Q: Which surface of the target does this minibinder cover?

A: The target is an archaeal restriction endonuclease, or possibly one domain of it. The binder covers a patch of helices, strands and loops where exposed aromatic side chains lie among charged ones. All structures and effects on binding here are computed by a model, not measured.

Q: The target sequence is: MNEKERFTKYVWPKVKDFFNKYGPANYDGYQKGKGWLGPYIWSENGDTVKVITRFCEEEFGWDIVHNESKICKYMYANFPLKGETAKERKSIDIDITNAKKCKNAKDFRNLKHTLFIEVKHIKKGAIYNDPNKKKEGFINDCAKLQKQLDLKRCGYAIAILIDDGDENGEPFIKKCDKLKNEIKKCCPDVEPLIWQKN

The starting binder is: MRIMTEEEFREMKELLRELLSSKGGGGINPPFFEELLNSSREQLEKLYRRMKNPRKRRELKRQYGDDFHLIKMIFHAFVDDD

How do they meet?

A: Binder helix 5 runs across the target from Trp62 and His66 to Ala99 and Phe108, while helix 1 lies beside the target's Ala105, Phe108 and Arg109. Mutations are all in the binder, and each round is compared with the reference, the best design so far.

Q: The first round is P54R, in helix 4, where the proline makes no lasting contact with the target. What happens?

A: It is predicted to be advantageous and joins the reference. Arg54 has no consistent partner either, so the contacts do not explain the gain. Replacing proline may simply suit the helix.

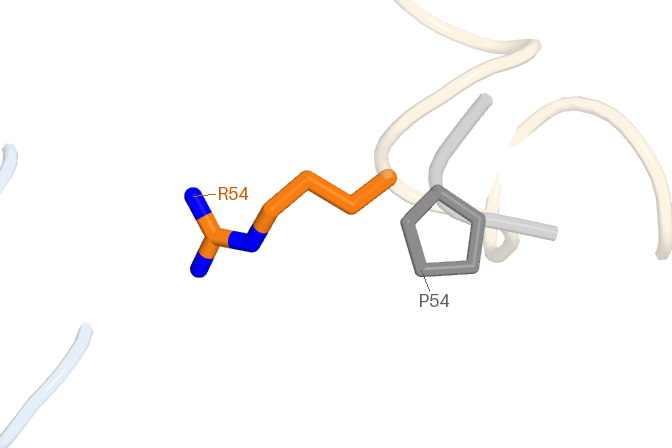
P54R, with the old side chain gray and the new one orange; target residues, blue in close-ups, are too distant to appear here. These views use one predicted model apiece and draw its polar contacts as dashes; only those that persist from model to model count as bonds in the text.

Q: Phe68, in helix 5, rests against the target's Trp62. How does F68R fare?

A: Binding is predicted to weaken. The arginine does not settle on the target, and the lost contact between aromatic rings is a plausible cause.

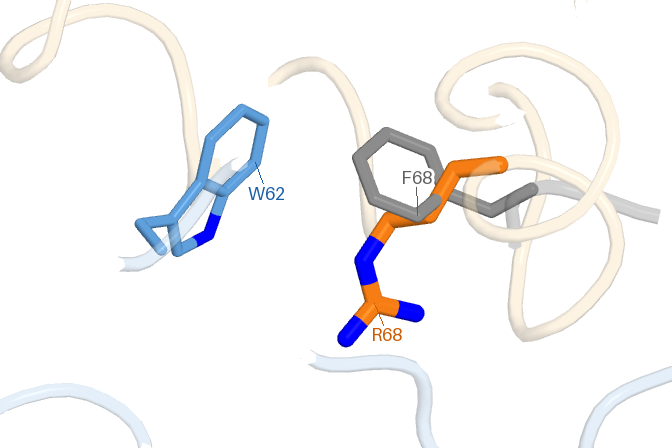
F68R beside the target's Trp62.

Q: What about E18K, where the helix 1 glutamate forms a salt bridge with the target's Arg109?

A: The mutation is predicted to be damaging. Lys18 only grazes Arg109, probably because attraction has turned into repulsion. A new hydrogen bond from binder Asp67 to target Tyr74 does not make up for it.

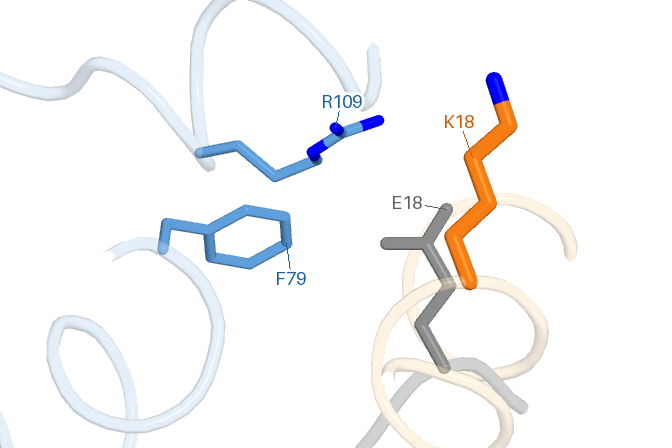
E18K with the target's Phe79 and Arg109.

Q: His76, in helix 5, touches the target's Asp63, Ile64, Ala99 and Lys100, with hydrogen bonds to Asn98 and, through backbone, Lys100. What does H76Y do?

A: It is predicted to weaken binding. Tyrosine still meets Asp63, Ile64 and Lys100, but loses Ala99 and the hydrogen bonds. Its longer ring may fit this space poorly.

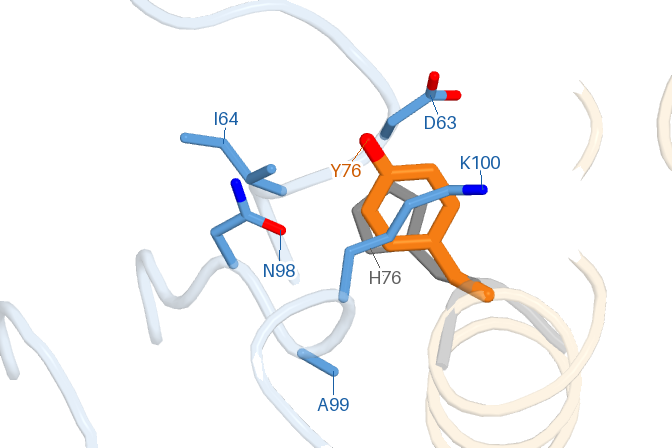
H76Y among the target's Asp63, Ile64, Asn98, Ala99 and Lys100.

Q: Lys72, also in helix 5, hydrogen-bonds to the backbone of the target's Trp62 and Val65 and lies along Trp62, Asp63 and His66. What follows from K72V?

A: Weaker binding is predicted. Valine touches Trp62 and Asp63, but no longer His66, and its side chain cannot form hydrogen bonds. The site seems to suit lysine's long reach and an amino group that can donate to backbone carbonyls.

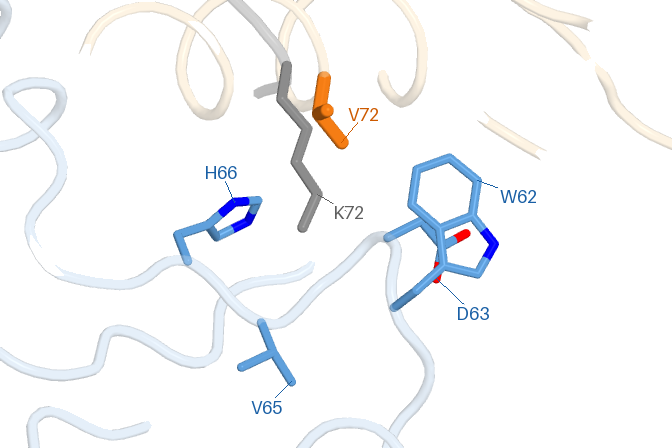
K72V with the target's Trp62, Asp63, Val65 and His66.

Q: And L15Q, replacing a helix 1 leucine that leans on the target's Phe108?

A: This is predicted to be severely damaging. The binder can no longer be placed with confidence, so there are no new contacts to read. A polar amide is probably a poor partner for that hydrophobic ring.

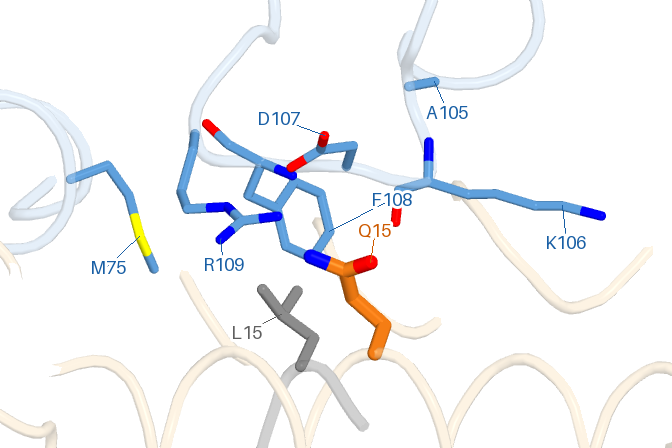
L15Q near the target's Met75, Ala105, Phe108 and Arg109.

Q: Arg57, in helix 4, lies against the target's Trp62. What is the effect of R57M?

A: The prediction is that binding weakens. Methionine fails to hold the contact, perhaps because it lacks the flat, positive group that lets arginine stack on tryptophan.

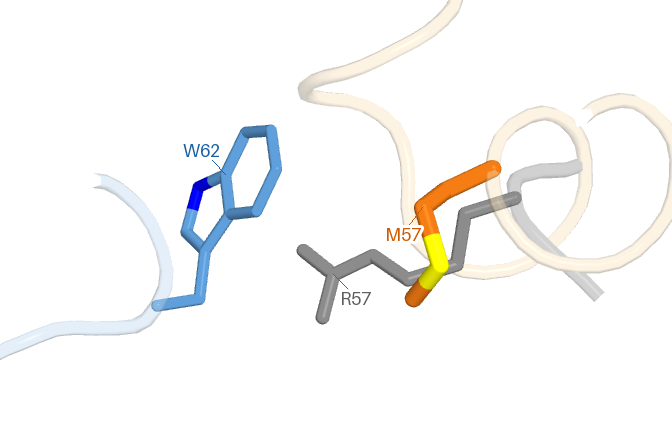
R57M next to the target's Trp62.

Q: The next round combines K72V, I74Y and H76E in helix 5. Lys72 and His76 have the partners already described, and Ile74 touches the target's Phe108. What is the result?

A: Together they are predicted to weaken binding greatly, leaving no reliable arrangement of the complex. K72V is unfavorable alone, and the others may add crowding near Phe108 and repulsion from the target's Asp63, but their shares cannot be separated.

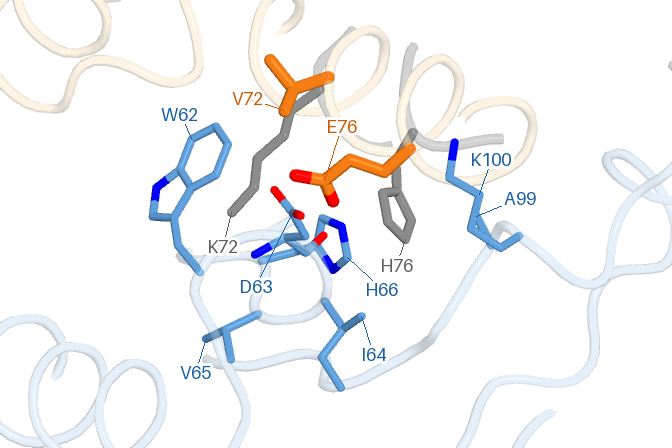
H76E and K72V laid onto the earlier design's pose, with target residues including Trp62, Asp63, His66 and Lys100.

Q: What of E14R, K52D and F68L? Glu14 in helix 1 touches the target's Ala105, Lys52 in helix 3 forms a salt bridge with its Asp63, and Phe68 meets its Trp62.

A: Heavy damage is predicted, and the binder's position becomes uncertain. Aspartate facing Asp63 could repel, as could arginine near the target's Arg109, though this round isolates no mutation.

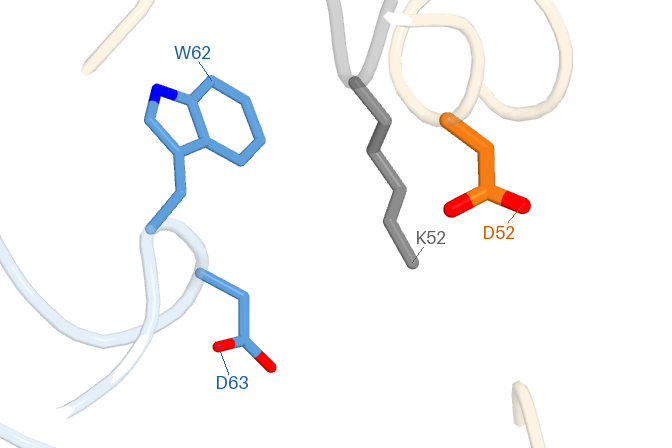
K52D with the target's Trp62 and Asp63.

Q: Asp66, in the loop before helix 5, touches the target's Lys70. How does D66Q compare?

A: It is predicted to be tolerated, with essentially no change, and is not carried forward. Glutamine keeps the Lys70 contact, suggesting that the charge is dispensable in this design.

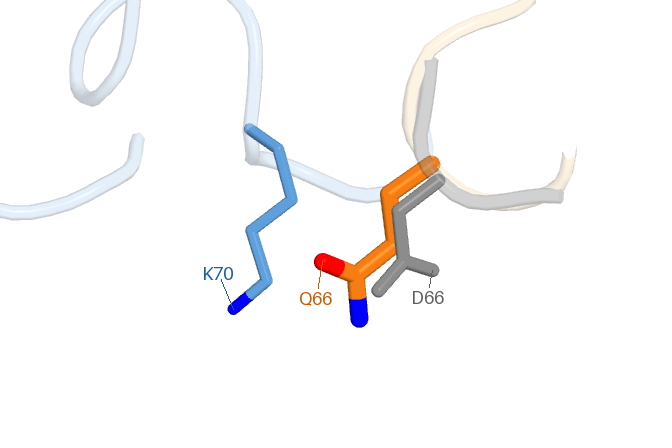
D66Q beside the target's Lys70.

Q: Now G24H, R57M and A77Y. Gly24, in a loop, brushes the target's Ala77 and Asn78, while Arg57 meets Trp62. The binder's own Ala77, in helix 5, sits against the target's Ala99 and Phe108. What happens?

A: The set is predicted to be highly damaging, and no trustworthy complex emerges. Tyrosine may be too large for the alanine's niche, but R57M already carries a cost and the role of G24H is unknown.

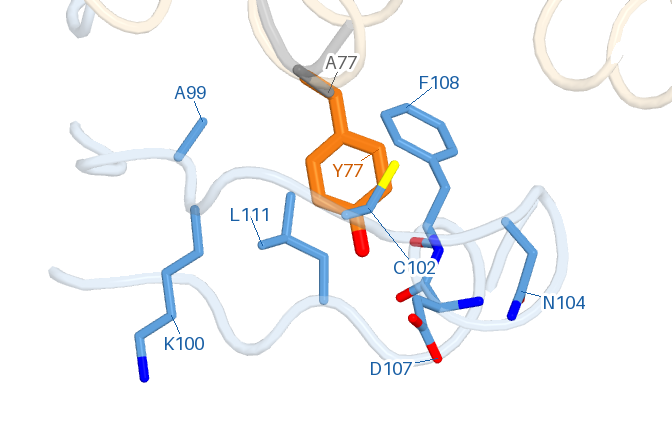
A77Y among target residues including Ala99, Cys102, Phe108 and Leu111.

Q: What does L15V do to the leucine resting on the target's Phe108?

A: It is predicted to strengthen binding, and the reference takes it on. Valine touches both Phe108 and the target's Ala105. Elsewhere, binder Asp66 gains a salt bridge to Lys70, and His69 and His76 gain hydrogen bonds to Asn67 and Asp63, although Lys52 loses its salt bridge and Phe68 leaves Trp62. Unlike glutamine, valine keeps the site hydrophobic, and its smaller size may let the binder settle better.

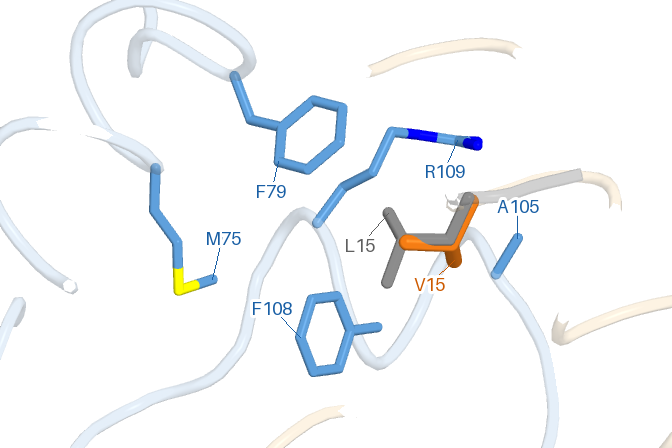
L15V with the target's Met75, Phe79, Ala105, Phe108 and Arg109.

Q: Consider L19I, G26Y and K52Y. Leu19 in helix 1 contacts the target's Asn78 and Phe79, Gly26 in a loop skims its Tyr74, Ala77 and Asn78, and Lys52 now rests on its Trp62. How do they fare?

A: Binding is predicted to weaken sharply. Ile19 loses Phe79 and hardly reaches Asn78. Tyr26 meets the target's Lys73 and hydrogen-bonds to its Arg89, while Tyr52 stays on Trp62. The loss at position 19 may contribute, but it is not tested alone.

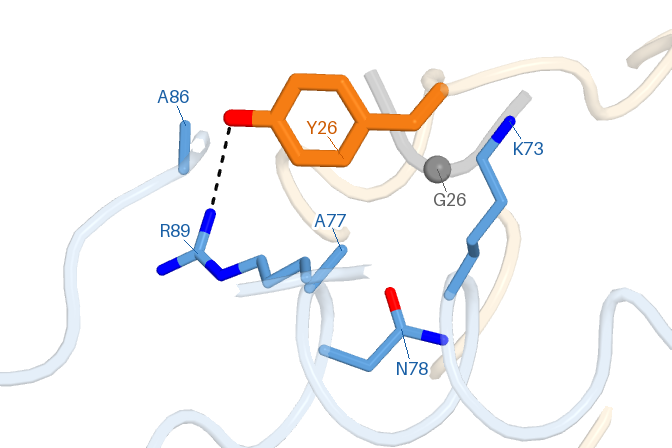
G26Y with the target's Lys73, Ala77, Asn78, Ala86 and Arg89.

Q: What about E11D, R57H and K72Q? Glu11 in helix 1 touches the target's Asn104 and hydrogen-bonds to its Ala105 backbone. Arg57 is on Trp62, and Lys72 bonds to the Trp62 and Val65 backbone.

A: The combination is predicted to be very damaging. Asp11 keeps Asn104 but loses the hydrogen bond, and His57 remains on Trp62. Gln72 bonds instead to the target's His66 and Asp63 backbone. The polar contacts gained with L15V also vanish. Shorter side chains may collectively disturb the fit.

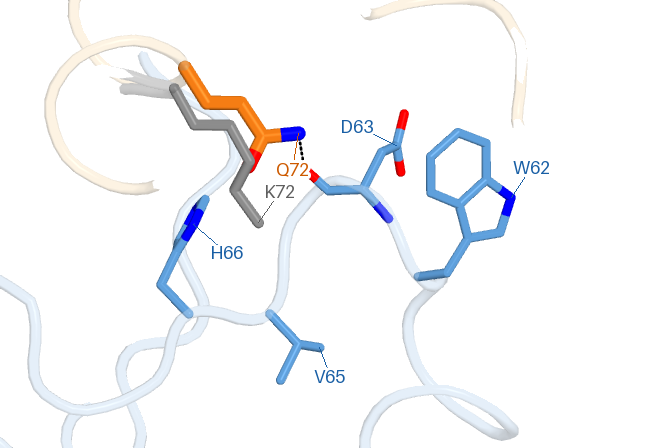
K72Q with the target's Trp62, Asp63, Val65 and His66.

Q: Then R2D, E18K and F78R. Arg2, in a loop, is near the target's like-charged Lys100. Glu18 touches its Phe79 and pairs with Arg109, and Phe78 in helix 5 meets its Asn104 and Phe108. What is the outcome?

A: A large loss of binding is predicted, with no dependable placement of the binder. E18K is unfavorable alone, and F78R would bring a charge to a hydrophobic contact. Any benefit from R2D is hidden.

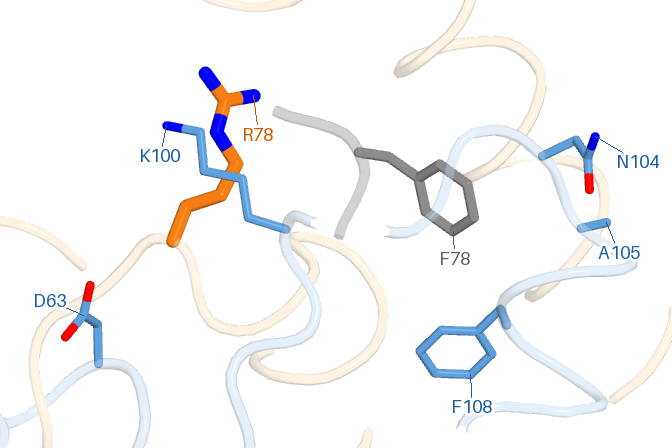
F78R laid onto the earlier design's pose, with the target's Asp63, Lys100, Asn104, Ala105 and Phe108.

Q: Binder Ala77 now nestles among the target's Ala99, Cys102 and Phe108. What does A77G do?

A: It is predicted to weaken binding substantially. Glycine gives up those contacts for a backbone hydrogen bond to the target's Lys103. Binder Met73 also loses Phe108, and Glu11 loses its bond to Ala105. Removing the methyl group probably empties a small pocket and may loosen the helix.

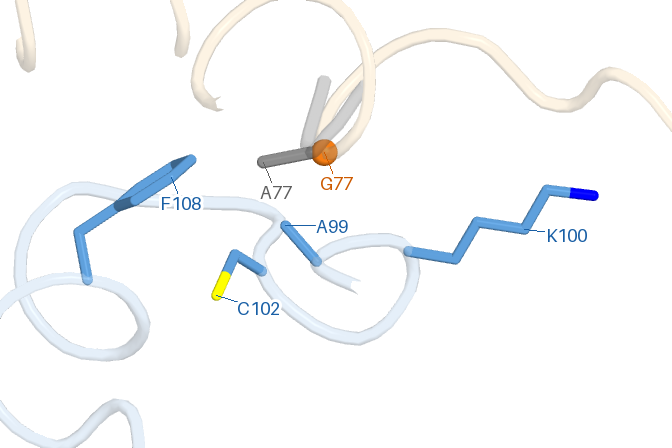
A77G with the target's Ala99, Lys100, Cys102 and Phe108.

Q: And G26L, H76L and A77V? Gly26 skims the target's Tyr74, Ala77 and Asn78. His76 touches its Asp63, Asn98 and Lys100, hydrogen-bonding to Asp63 and the Ala99 backbone, and binder Ala77 occupies the niche beside Phe108.

A: These are predicted to be advantageous together, and all are kept. Leu26 lies against the target's Lys73 and Tyr74, Leu76 touches Asp63 and Lys100 without hydrogen bonds, and Val77 retains Ala99, Cys102 and Phe108. Binder Glu14 gains a salt bridge to Arg109, while Asp66 loses its own to Lys70. Fuller hydrophobic contact is a likely reason, though no single mutation can be credited.

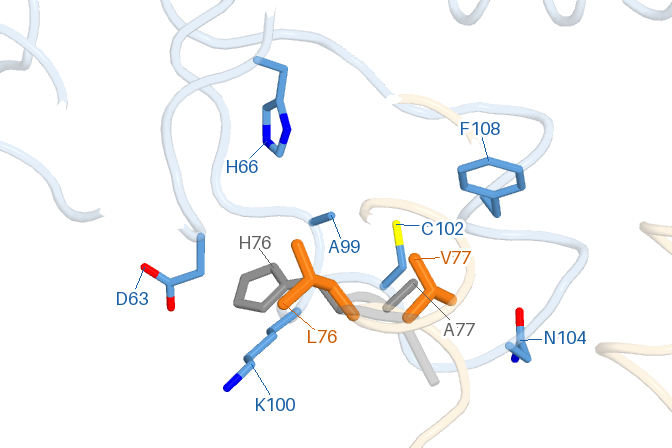
H76L and A77V with target residues including Asp63, Ala99, Lys100, Cys102 and Phe108.

Q: Which design is best overall?

A: The one carrying L15V, G26L, P54R, H76L and A77V, which is predicted to bind far more strongly than the start, with a confidently modelled interface.

Its sequence is: MRIMTEEEFREMKEVLRELLSSKGGLGINPPFFEELLNSSREQLEKLYRRMKNRRKRRELKRQYGDDFHLIKMIFLVFVDDD

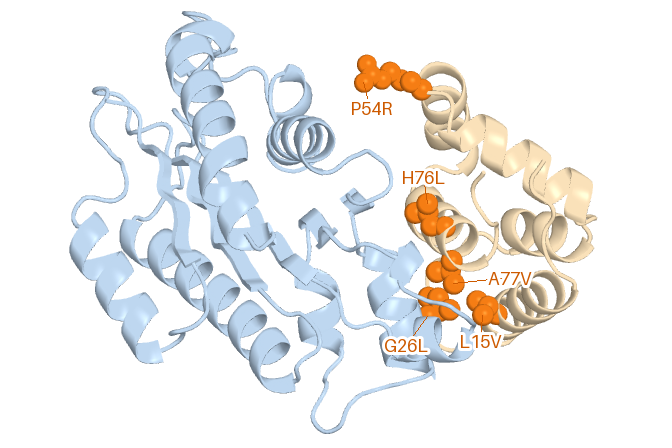
The final complex, with the target pale blue, the binder pale orange and side chains that differ from the start as orange spheres.

Q: What does this target want from a binder?

A: The predictions favor hydrophobic side chains around the target's Phe108, supplied by binder Val15, Met73, Ile74 and Val77, with Phe78 alongside. Size matters: valine outdoes leucine at 15, while 77 appears to need a small side chain, but more than glycine offers. Leucines at 26 and 76 are supported only in combination with Val77.

Around that core, they favor binder Lys72 reaching the target's Trp62 and Val65 backbone, Arg57 against Trp62, and acidic Glu18 facing Arg109. Phenylalanine is preferred to arginine at 68, and arginine to proline at 54.

They argue against a polar residue at 15, a positive charge at 18, shortening Lys72, methionine at 57, tyrosine at 76 and glycine at 77.